# Fitting a minibinder to a DksA/TraR zinc finger protein

A surface that mixes charged side chains with small hydrophobic patches poses a chemical problem: a binder must cover the patches without stripping water from charges it cannot pair. Such a site was presented here by the zinc finger DksA/TraR C4-type domain-containing protein of Cystobacterineae. All structures and outcomes were computed, with predictions rather than assays deciding each comparison.

Target sequence: MNMELLAREAQEALRQRSHRLRARASSGVEGLSFTQAEEQELRDIEDALARIAHGEFGRCARCGGAMGRHRLRAVPEARHCLTCAALAR

Starting 64-residue binder: SSEAIRQRLKELLEKNRPTIERMIADPETSKEDRALLERVRDSDFETEEDAREGIDILKVVLGI

Predicted starting complex, target first:
């Protein structure tokens, strides 16, 4: 797995999602306003960007194991591997 | 080996295609589950490692 390329792709995708969320919120009549779900998504995005910056991208926060590349591409903000995330359900 | 695992993934996708498409369209499906299902439906899983991951995604998300 080319972790450097995957992290760069995730960083770009996360930045674009943050931008779209902020653009939507700023177009409202009342000015910048985030729903509770949007606030959580922005926090998750910011946390994932921090993990990329610190070289921690692709590692499960619970078990320390490597996360699968298809999970990382689908859910770049994920903190846990598929198995650990399934256990929390 | 590798061919058997890729074939198993193809069989799971074919068998479960109606459920996969229904869940992708369902607004109650979580954003994460929808993204995972879309990726498994739309991507090529050419290596054994990728195919094993695809199978694991289907098992977790579909509960099989």
């Amino acid at each position: 797995m080319n972790m450097e390329l995957l992290a760069r792709e995730a960083q770009e995708a996360l930045r674009q999602r943050s931008h779209r969320l902020r653009a939507r919120a700023s177009s409202g009549v009342e000015g910048l306003s985030f729903t509770q779900a949007e606030e959580q998504e922005l926090r998750d995005i910011e946390d994932a960007l921090a993990r990329i910056a610190h070289g921690e991208f692709g590692r499960c926060a619970r078990c320390g194991g490597a996360m699968g590349r298809h999970r990382l591409r689908a859910v770049p903000e994920a903190r846990h591997c598929l198995t650990c995330a399934a256990l929390a359900r | 080996s590798s061919e058997a695992i890729r074939q198993r993934l193809k069989e799971l996708l074919e068998k479960n295609r109606p459920t996969i498409e229904r869940m992708i369209a369902d607004p109650e499906t979580s954003k994460e589950d929808r993204a995972l299902l879309e990726r498994v439906r739309d991507s090529d899983f050419e290596t054994e490692e990728d195919a094993r991951e695809g199978i694991d995604i289907l098992k977790v998300v579909l509960g099989i």

The binder's second and third helices, and the loop between them, lay against target His70 and its neighbours. Each mutant was compared with the parent sequence, the best design up to that point. Residues below belong to the binder unless marked as the target's.

## Methionine in place of Phe45

The loop residue Phe45 rested against target His70. Next to the parent sequence, the methionine mutant was predicted to bind about equally well, and it was not kept. Met45 preserved the contact, apparently standing in for the ring in this setting.

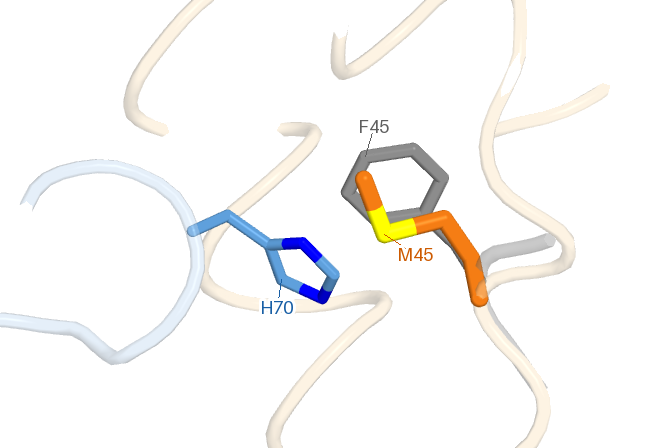
Methionine (orange) in place of Phe45 (gray), beside target His70 (blue). Each close-up shows one of several predicted models, with close polar atoms joined by dashes; the discussion ignores those that don't recur across predictions.

## Tyrosine in place of Arg39

Arg39, in helix 2, hydrogen-bonded to target His70 and packed against target His70, Arg73 and Ala74. Modelling the tyrosine suggested better binding, and it was carried forward. Tyr39 kept those contacts, while Leu36 gained target Val75 and Ala35 lost target Ala74. The neutral ring probably helped by removing a positive charge from beside target Arg73.

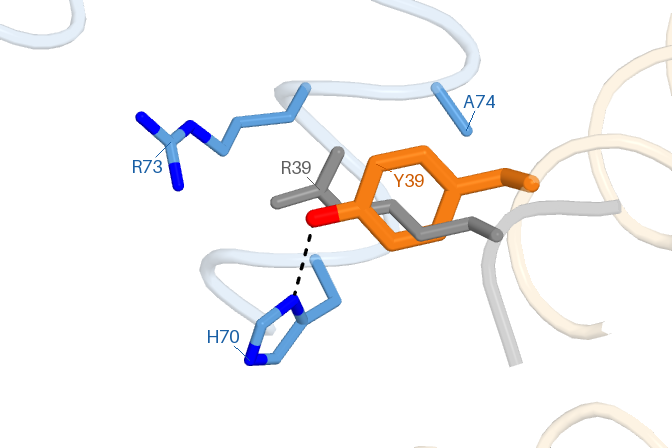
Tyrosine in place of Arg39, with target His70, Arg73 and Ala74.

## Valine in place of Asp56

Asp56, in helix 3, only grazed target Leu82. The prediction for valine, in short, was much worse binding. Val56 remained just as peripheral, and Val60 lost contact with target Ala86. Valine's branched beta carbon suits helices poorly, which may have mattered, but the contacts scarcely explained so large a loss.

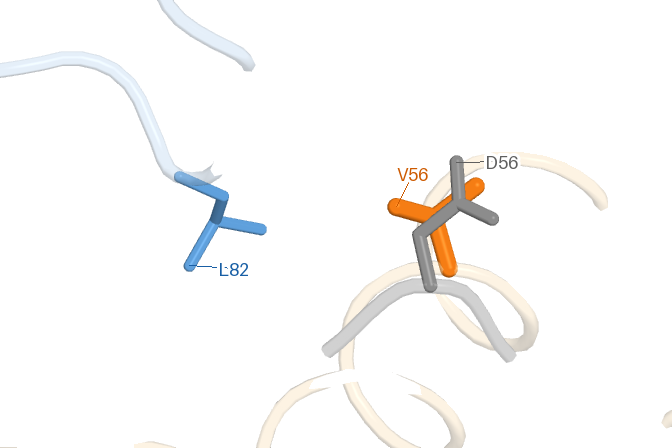
Valine in place of Asp56, with target Leu82.

## Glutamate in place of Lys31

Lys31, in helix 2, formed a salt bridge with target Glu41. Against the parent sequence, the glutamate mutant was expected to be the weaker binder. Glu31 found no steady partner, presumably because reversing the charge turned attraction into repulsion.

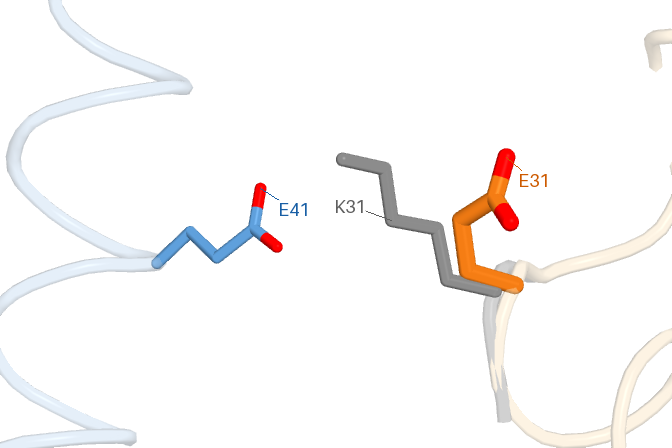
Glutamate in place of Lys31, with target Glu41.

## Lysine, arginine and asparagine in place of Leu36, Glu53 and Asp56

Leu36, in helix 2, lay against target Arg71 and Val75. Glu53, in helix 3, touched target Gly68 and His70 and hydrogen-bonded to the target backbone from Arg69 to Arg71; Asp56 grazed target Leu82. Next to the parent sequence, this mutant was predicted to bind far worse. It could not be placed reliably on the target. Added positive charge near the target's arginines was a plausible cause, though no mutation was isolated.

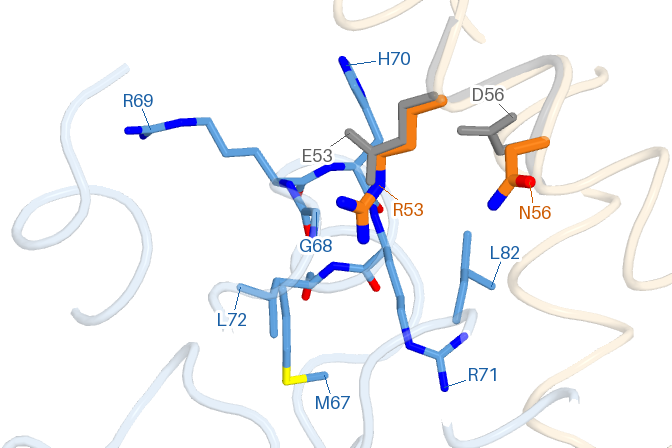
Arginine and asparagine in place of Glu53 and Asp56, overlaid on the parent's pose near target Arg69, His70, Arg71 and Leu82.

## Arginine in place of Lys31

Lys31 still paired with target Glu41. Modelling the arginine suggested better binding, and it joined the parent sequence. Arg31 formed salt bridges with target Glu41, Asp44 and Glu77. Its broad guanidinium group could span this acidic cluster, which apparently outweighed the nearness of the positive target Arg17.

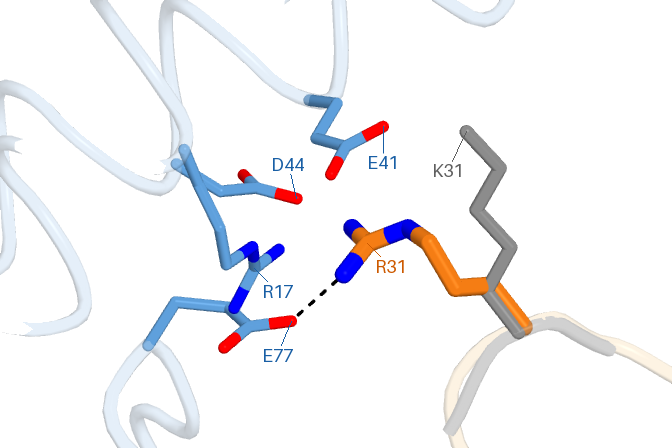
Arginine in place of Lys31, with target Arg17, Glu41, Asp44 and Glu77.

## Tyrosine, phenylalanine and serine in place of Arg31, Glu32 and Val60

Arg31 held the acidic cluster, and neighbouring Glu32 paired with target Arg71 and touched target Val75. Val60, in helix 3, covered target Leu82, Ala86 and Arg89. In brief, much worse binding was predicted. Tyr31 hydrogen-bonded to target Asp44 and Phe32 lay against target Val75 and Glu77, but the salt bridges were gone, and Ser60 hardly reached its patch. Any of these losses could have contributed.

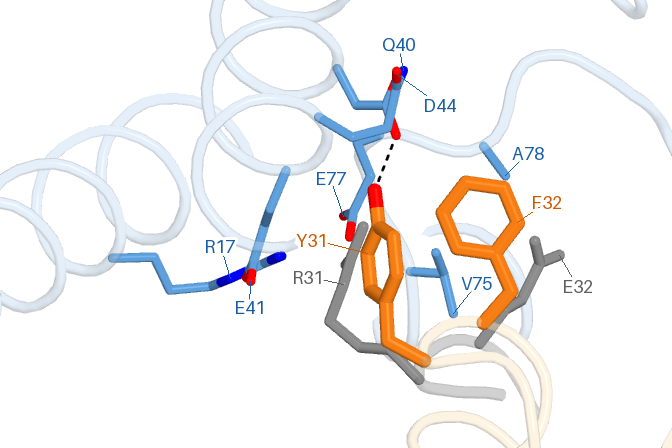
Tyrosine and phenylalanine in place of Arg31 and Glu32, with target Glu41, Asp44, Val75 and Glu77.

## Methionine in place of Phe45, alongside Arg31 and Tyr39

Phe45 still rested against target His70. Against the updated parent sequence, the methionine mutant was expected to be by far the weaker binder. Met45 again touched the histidine, so the contacts did not explain the difference. A mutation tolerated in one sequence need not be tolerated in another.

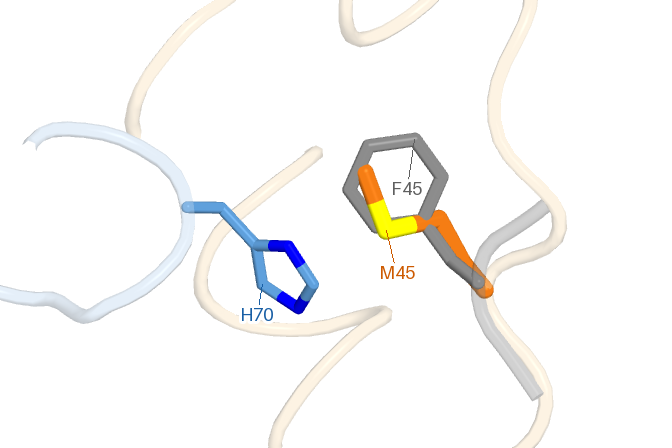
Methionine in place of Phe45, with target His70.

## Methionine, isoleucine and histidine in place of Arg31, Tyr39 and Asp56

Arg31 bridged the target's acids, Tyr39 hydrogen-bonded to target His70, and Asp56 skirted target Leu82. Next to the parent sequence, this mutant was computed to bind far worse. His56 packed against target Leu82 and Thr83, but Met31 had no steady partner, and neither Ile39 nor Asp50 hydrogen-bonded to target His70. Leu36 and Val60 also lost packing. Together, the losses probably outweighed the gains.

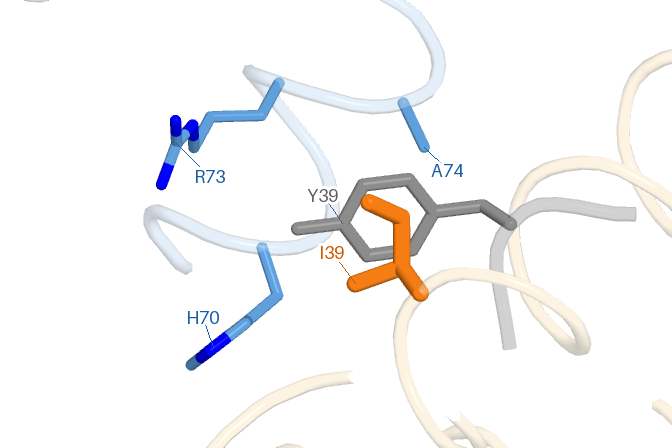
Isoleucine in place of Tyr39, with target His70, Arg73 and Ala74.

## Tyrosine, leucine and glutamine in place of Leu36, Tyr39 and Glu53

Leu36 touched target Val75, while Tyr39 and Glu53 hydrogen-bonded to target His70 and the surrounding backbone, respectively. Modelling the combination suggested much poorer binding. No dependable arrangement of the complex emerged, so the cause could not be traced to particular contacts.

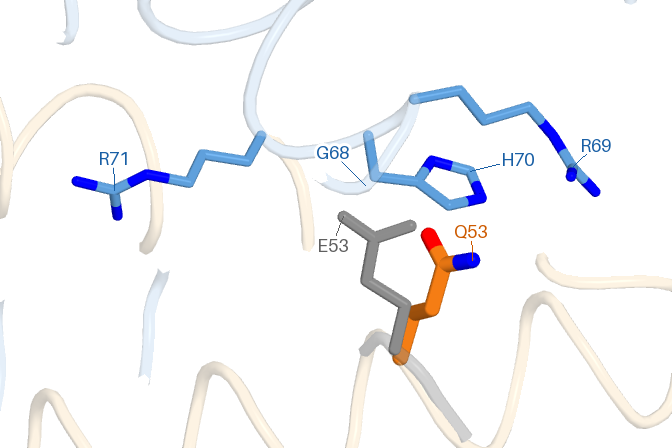
Glutamine in place of Glu53, with target Gly68 through Arg71.

## Glutamine in place of Phe45

Phe45 offered target His70 a nonpolar ring. The prediction for glutamine, in short, was much worse binding. Gln45 hydrogen-bonded to that histidine, but Tyr39 lost its own bond to it, Asp50 switched to a backbone bond, and Arg31 released target Asp44. The ring may have helped keep these other residues aligned.

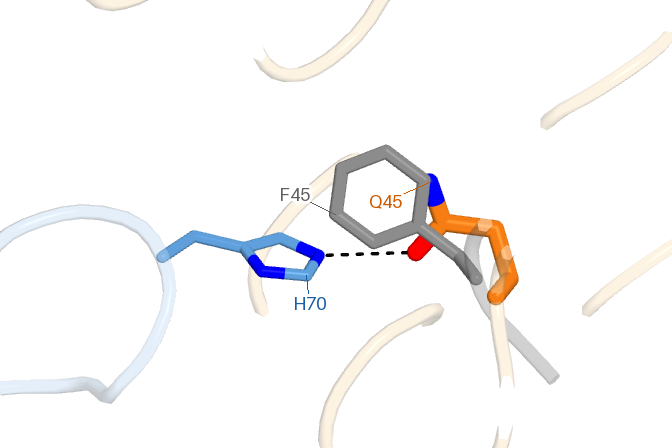
Glutamine in place of Phe45, with target His70.

## Alanine, lysine and alanine in place of Arg8, Leu13 and Asp56

Arg8 and Leu13, in helix 1, made no lasting contact with the target, and Asp56 only brushed target Leu82. Against the parent sequence, this mutant was expected to be the stronger binder, and all three mutations were carried forward. The contacts were essentially unchanged and offered no explanation. Alanine may have steadied helix 3 where valine could not, but no single mutation could be credited.

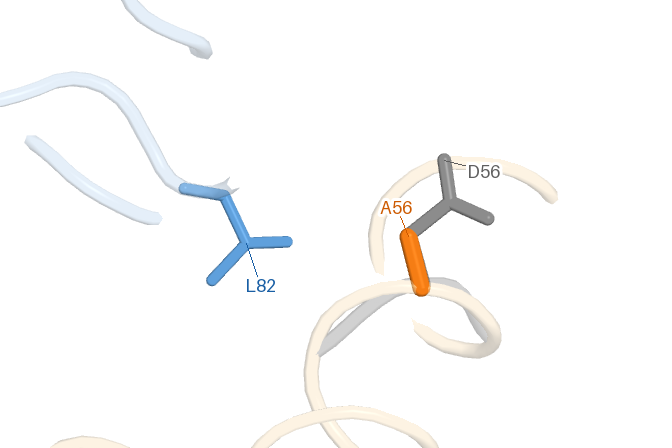
Alanine in place of Asp56, with target Leu82.

## Valine in place of Ile57

Ile57, in helix 3, lightly touched target His70, Arg71 and Leu82. Next to the parent sequence, the valine mutant was predicted to bind far worse. Val57 brushed only target Leu82, although Leu36 gained target Arg71. The shorter side chain may have left a gap in the interface.

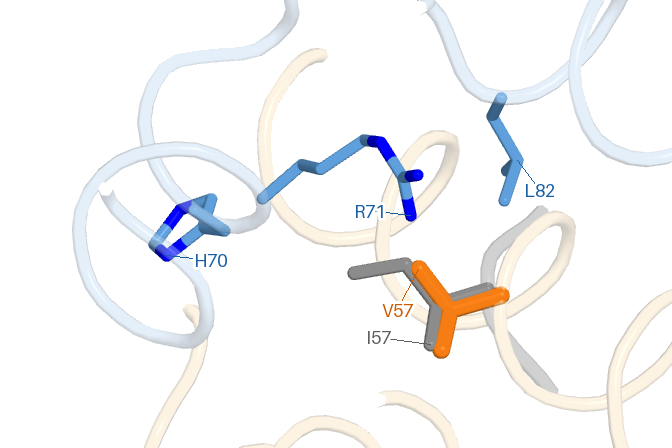
Valine in place of Ile57, with target His70, Arg71 and Leu82.

## Asparagine in place of Tyr39

Tyr39 lay across target His70, Arg73 and Ala74, hydrogen-bonding to the histidine. Modelling the asparagine suggested poorer binding. Asn39 kept the hydrogen bond but packed only against target Ala74; Arg31 lost target Asp44, and Asp50 lost its bond to target His70. Tyrosine's bulk therefore seemed to matter alongside its neutrality.

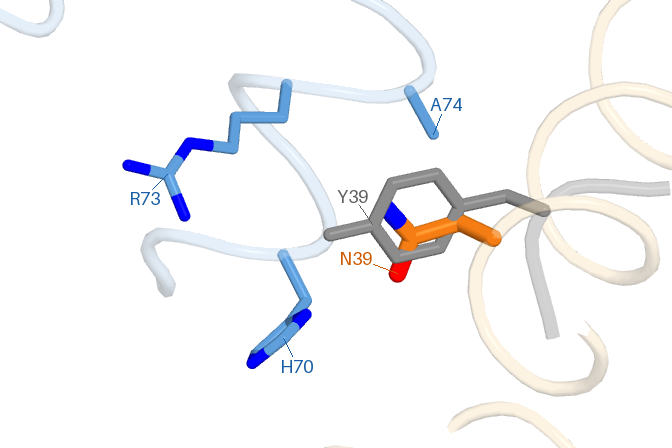
Asparagine in place of Tyr39, with target His70, Arg73 and Ala74.

## Alanine in place of Phe45

The ring of Phe45 leaned on target His70. In brief, much worse binding was predicted for alanine. Ala45 made no steady contact with the target, presumably because a methyl group was too short to reach the histidine.

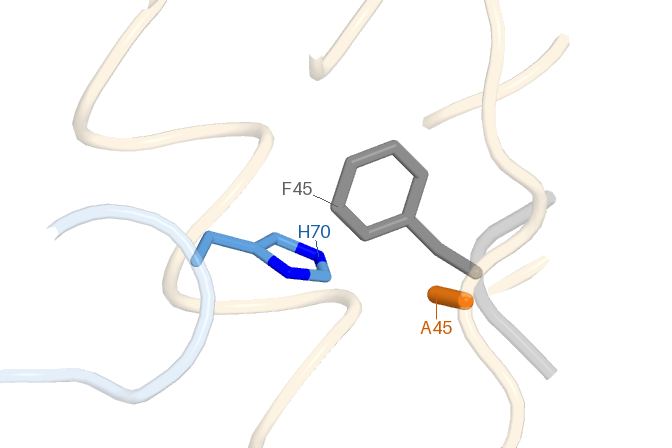
Alanine in place of Phe45, with target His70.

## Lysine in place of Arg31

Arg31 paired with target Glu41, Asp44 and Glu77. Against the parent sequence, this reversion was expected to be the weaker binder. Lys31 bridged only to target Glu41 while remaining near target Arg17, suggesting that arginine's shape counted as well as its charge.

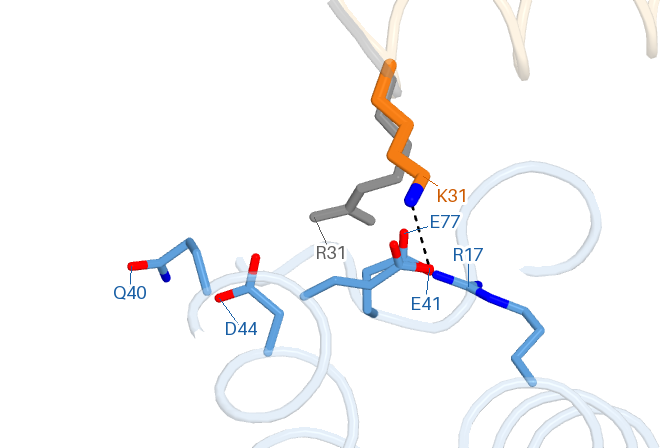
Lysine in place of Arg31, with target Arg17, Glu41, Asp44 and Glu77.

## Serine in place of Glu53

Glu53 hydrogen-bonded to the backbone of target Arg69, His70 and Arg71. Next to the parent sequence, the serine mutant was predicted to bind about equally well, and glutamate stayed. Ser53 merely touched target His70. The lost hydrogen bonds may have done little more than repay the cost of taking a carboxylate out of water.

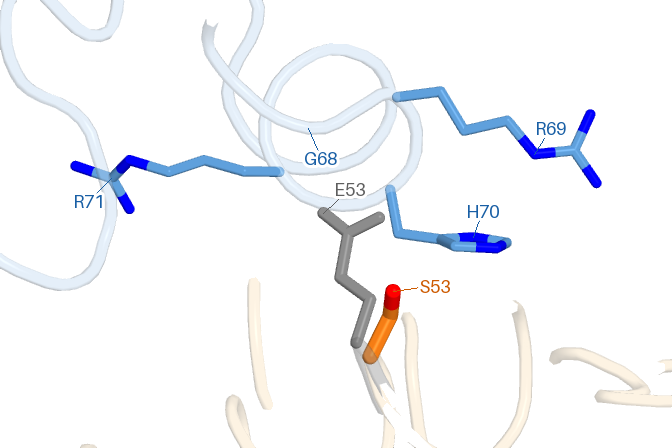
Serine in place of Glu53, with target Gly68 through Arg71.

## Lysine in place of Arg31, aspartate in place of Glu49 and Glu53

Arg31 engaged the acidic cluster and Glu53 the target backbone, while Glu49, in helix 3, had no steady target partner. Modelling the combination suggested much poorer binding. Lys31 retained only target Glu41, Asp53 lost the backbone bonds, and Asp49 remained unengaged. Every charge was conserved, so geometry was probably responsible, and lysine alone had cost less than the combination did.

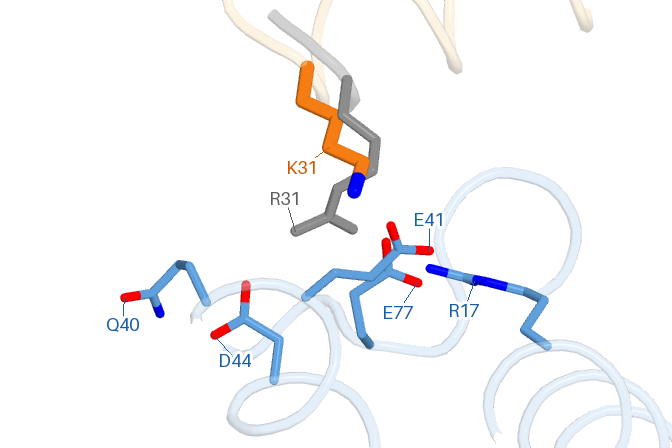
Lysine in place of Arg31, with target Glu41, Asp44 and Glu77.

## Leucine in place of Ile57

Ile57 just reached target His70, Arg71 and Leu82. The prediction for leucine, in short, was little change, and isoleucine stayed. Leu57 packed more fully against the same residues. Taken with the valine mutant, this suggested that volume mattered more here than branching.

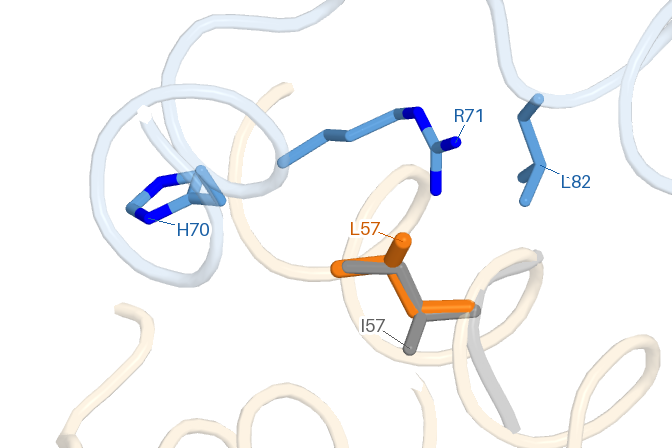
Leucine in place of Ile57, with target His70, Arg71 and Leu82.

## What this target wants from a binder

The best design carried Ala8, Lys13, Arg31, Tyr39 and Ala56. It was predicted to bind far better than the starting binder, with a confidently modelled interface.

Final sequence: SSEAIRQALKELKEKNRPTIERMIADPETSREDRALLEYVRDSDFETEEDAREGIAILKVVLGI

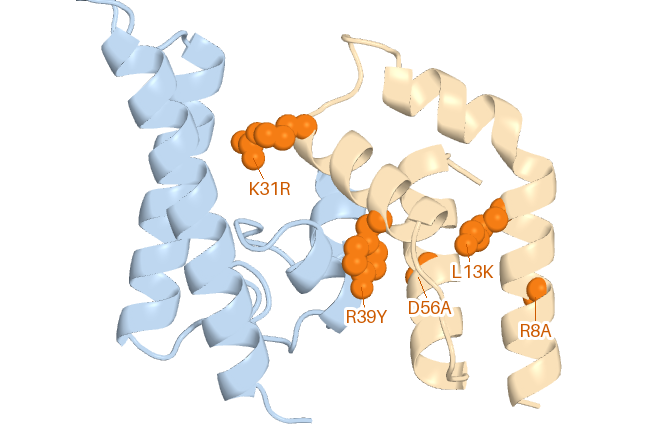
The final complex, with the target pale blue, the binder pale orange and the mutated side chains as orange spheres.

The predictions favored aromatic rings around target His70: tyrosine at binder position 39, combining packing with a hydrogen bond, and phenylalanine at 45. They also favored arginine at 31 for the target's acidic cluster, and isoleucine or leucine at 57. Position 53 accepted glutamate or serine, while alanine at 56 was supported only in combination.

The salt bridges from Glu32 to target Arg71 and Asp33 to target Arg89, the hydrogen bond from Asp50, and the nonpolar packing of Leu36 and Val60 completed the interface, though none was tested alone. The predictions argued against an acid at 31, a positive or small side chain at 39, valine at 56 or 57, and giving up the ring at 45.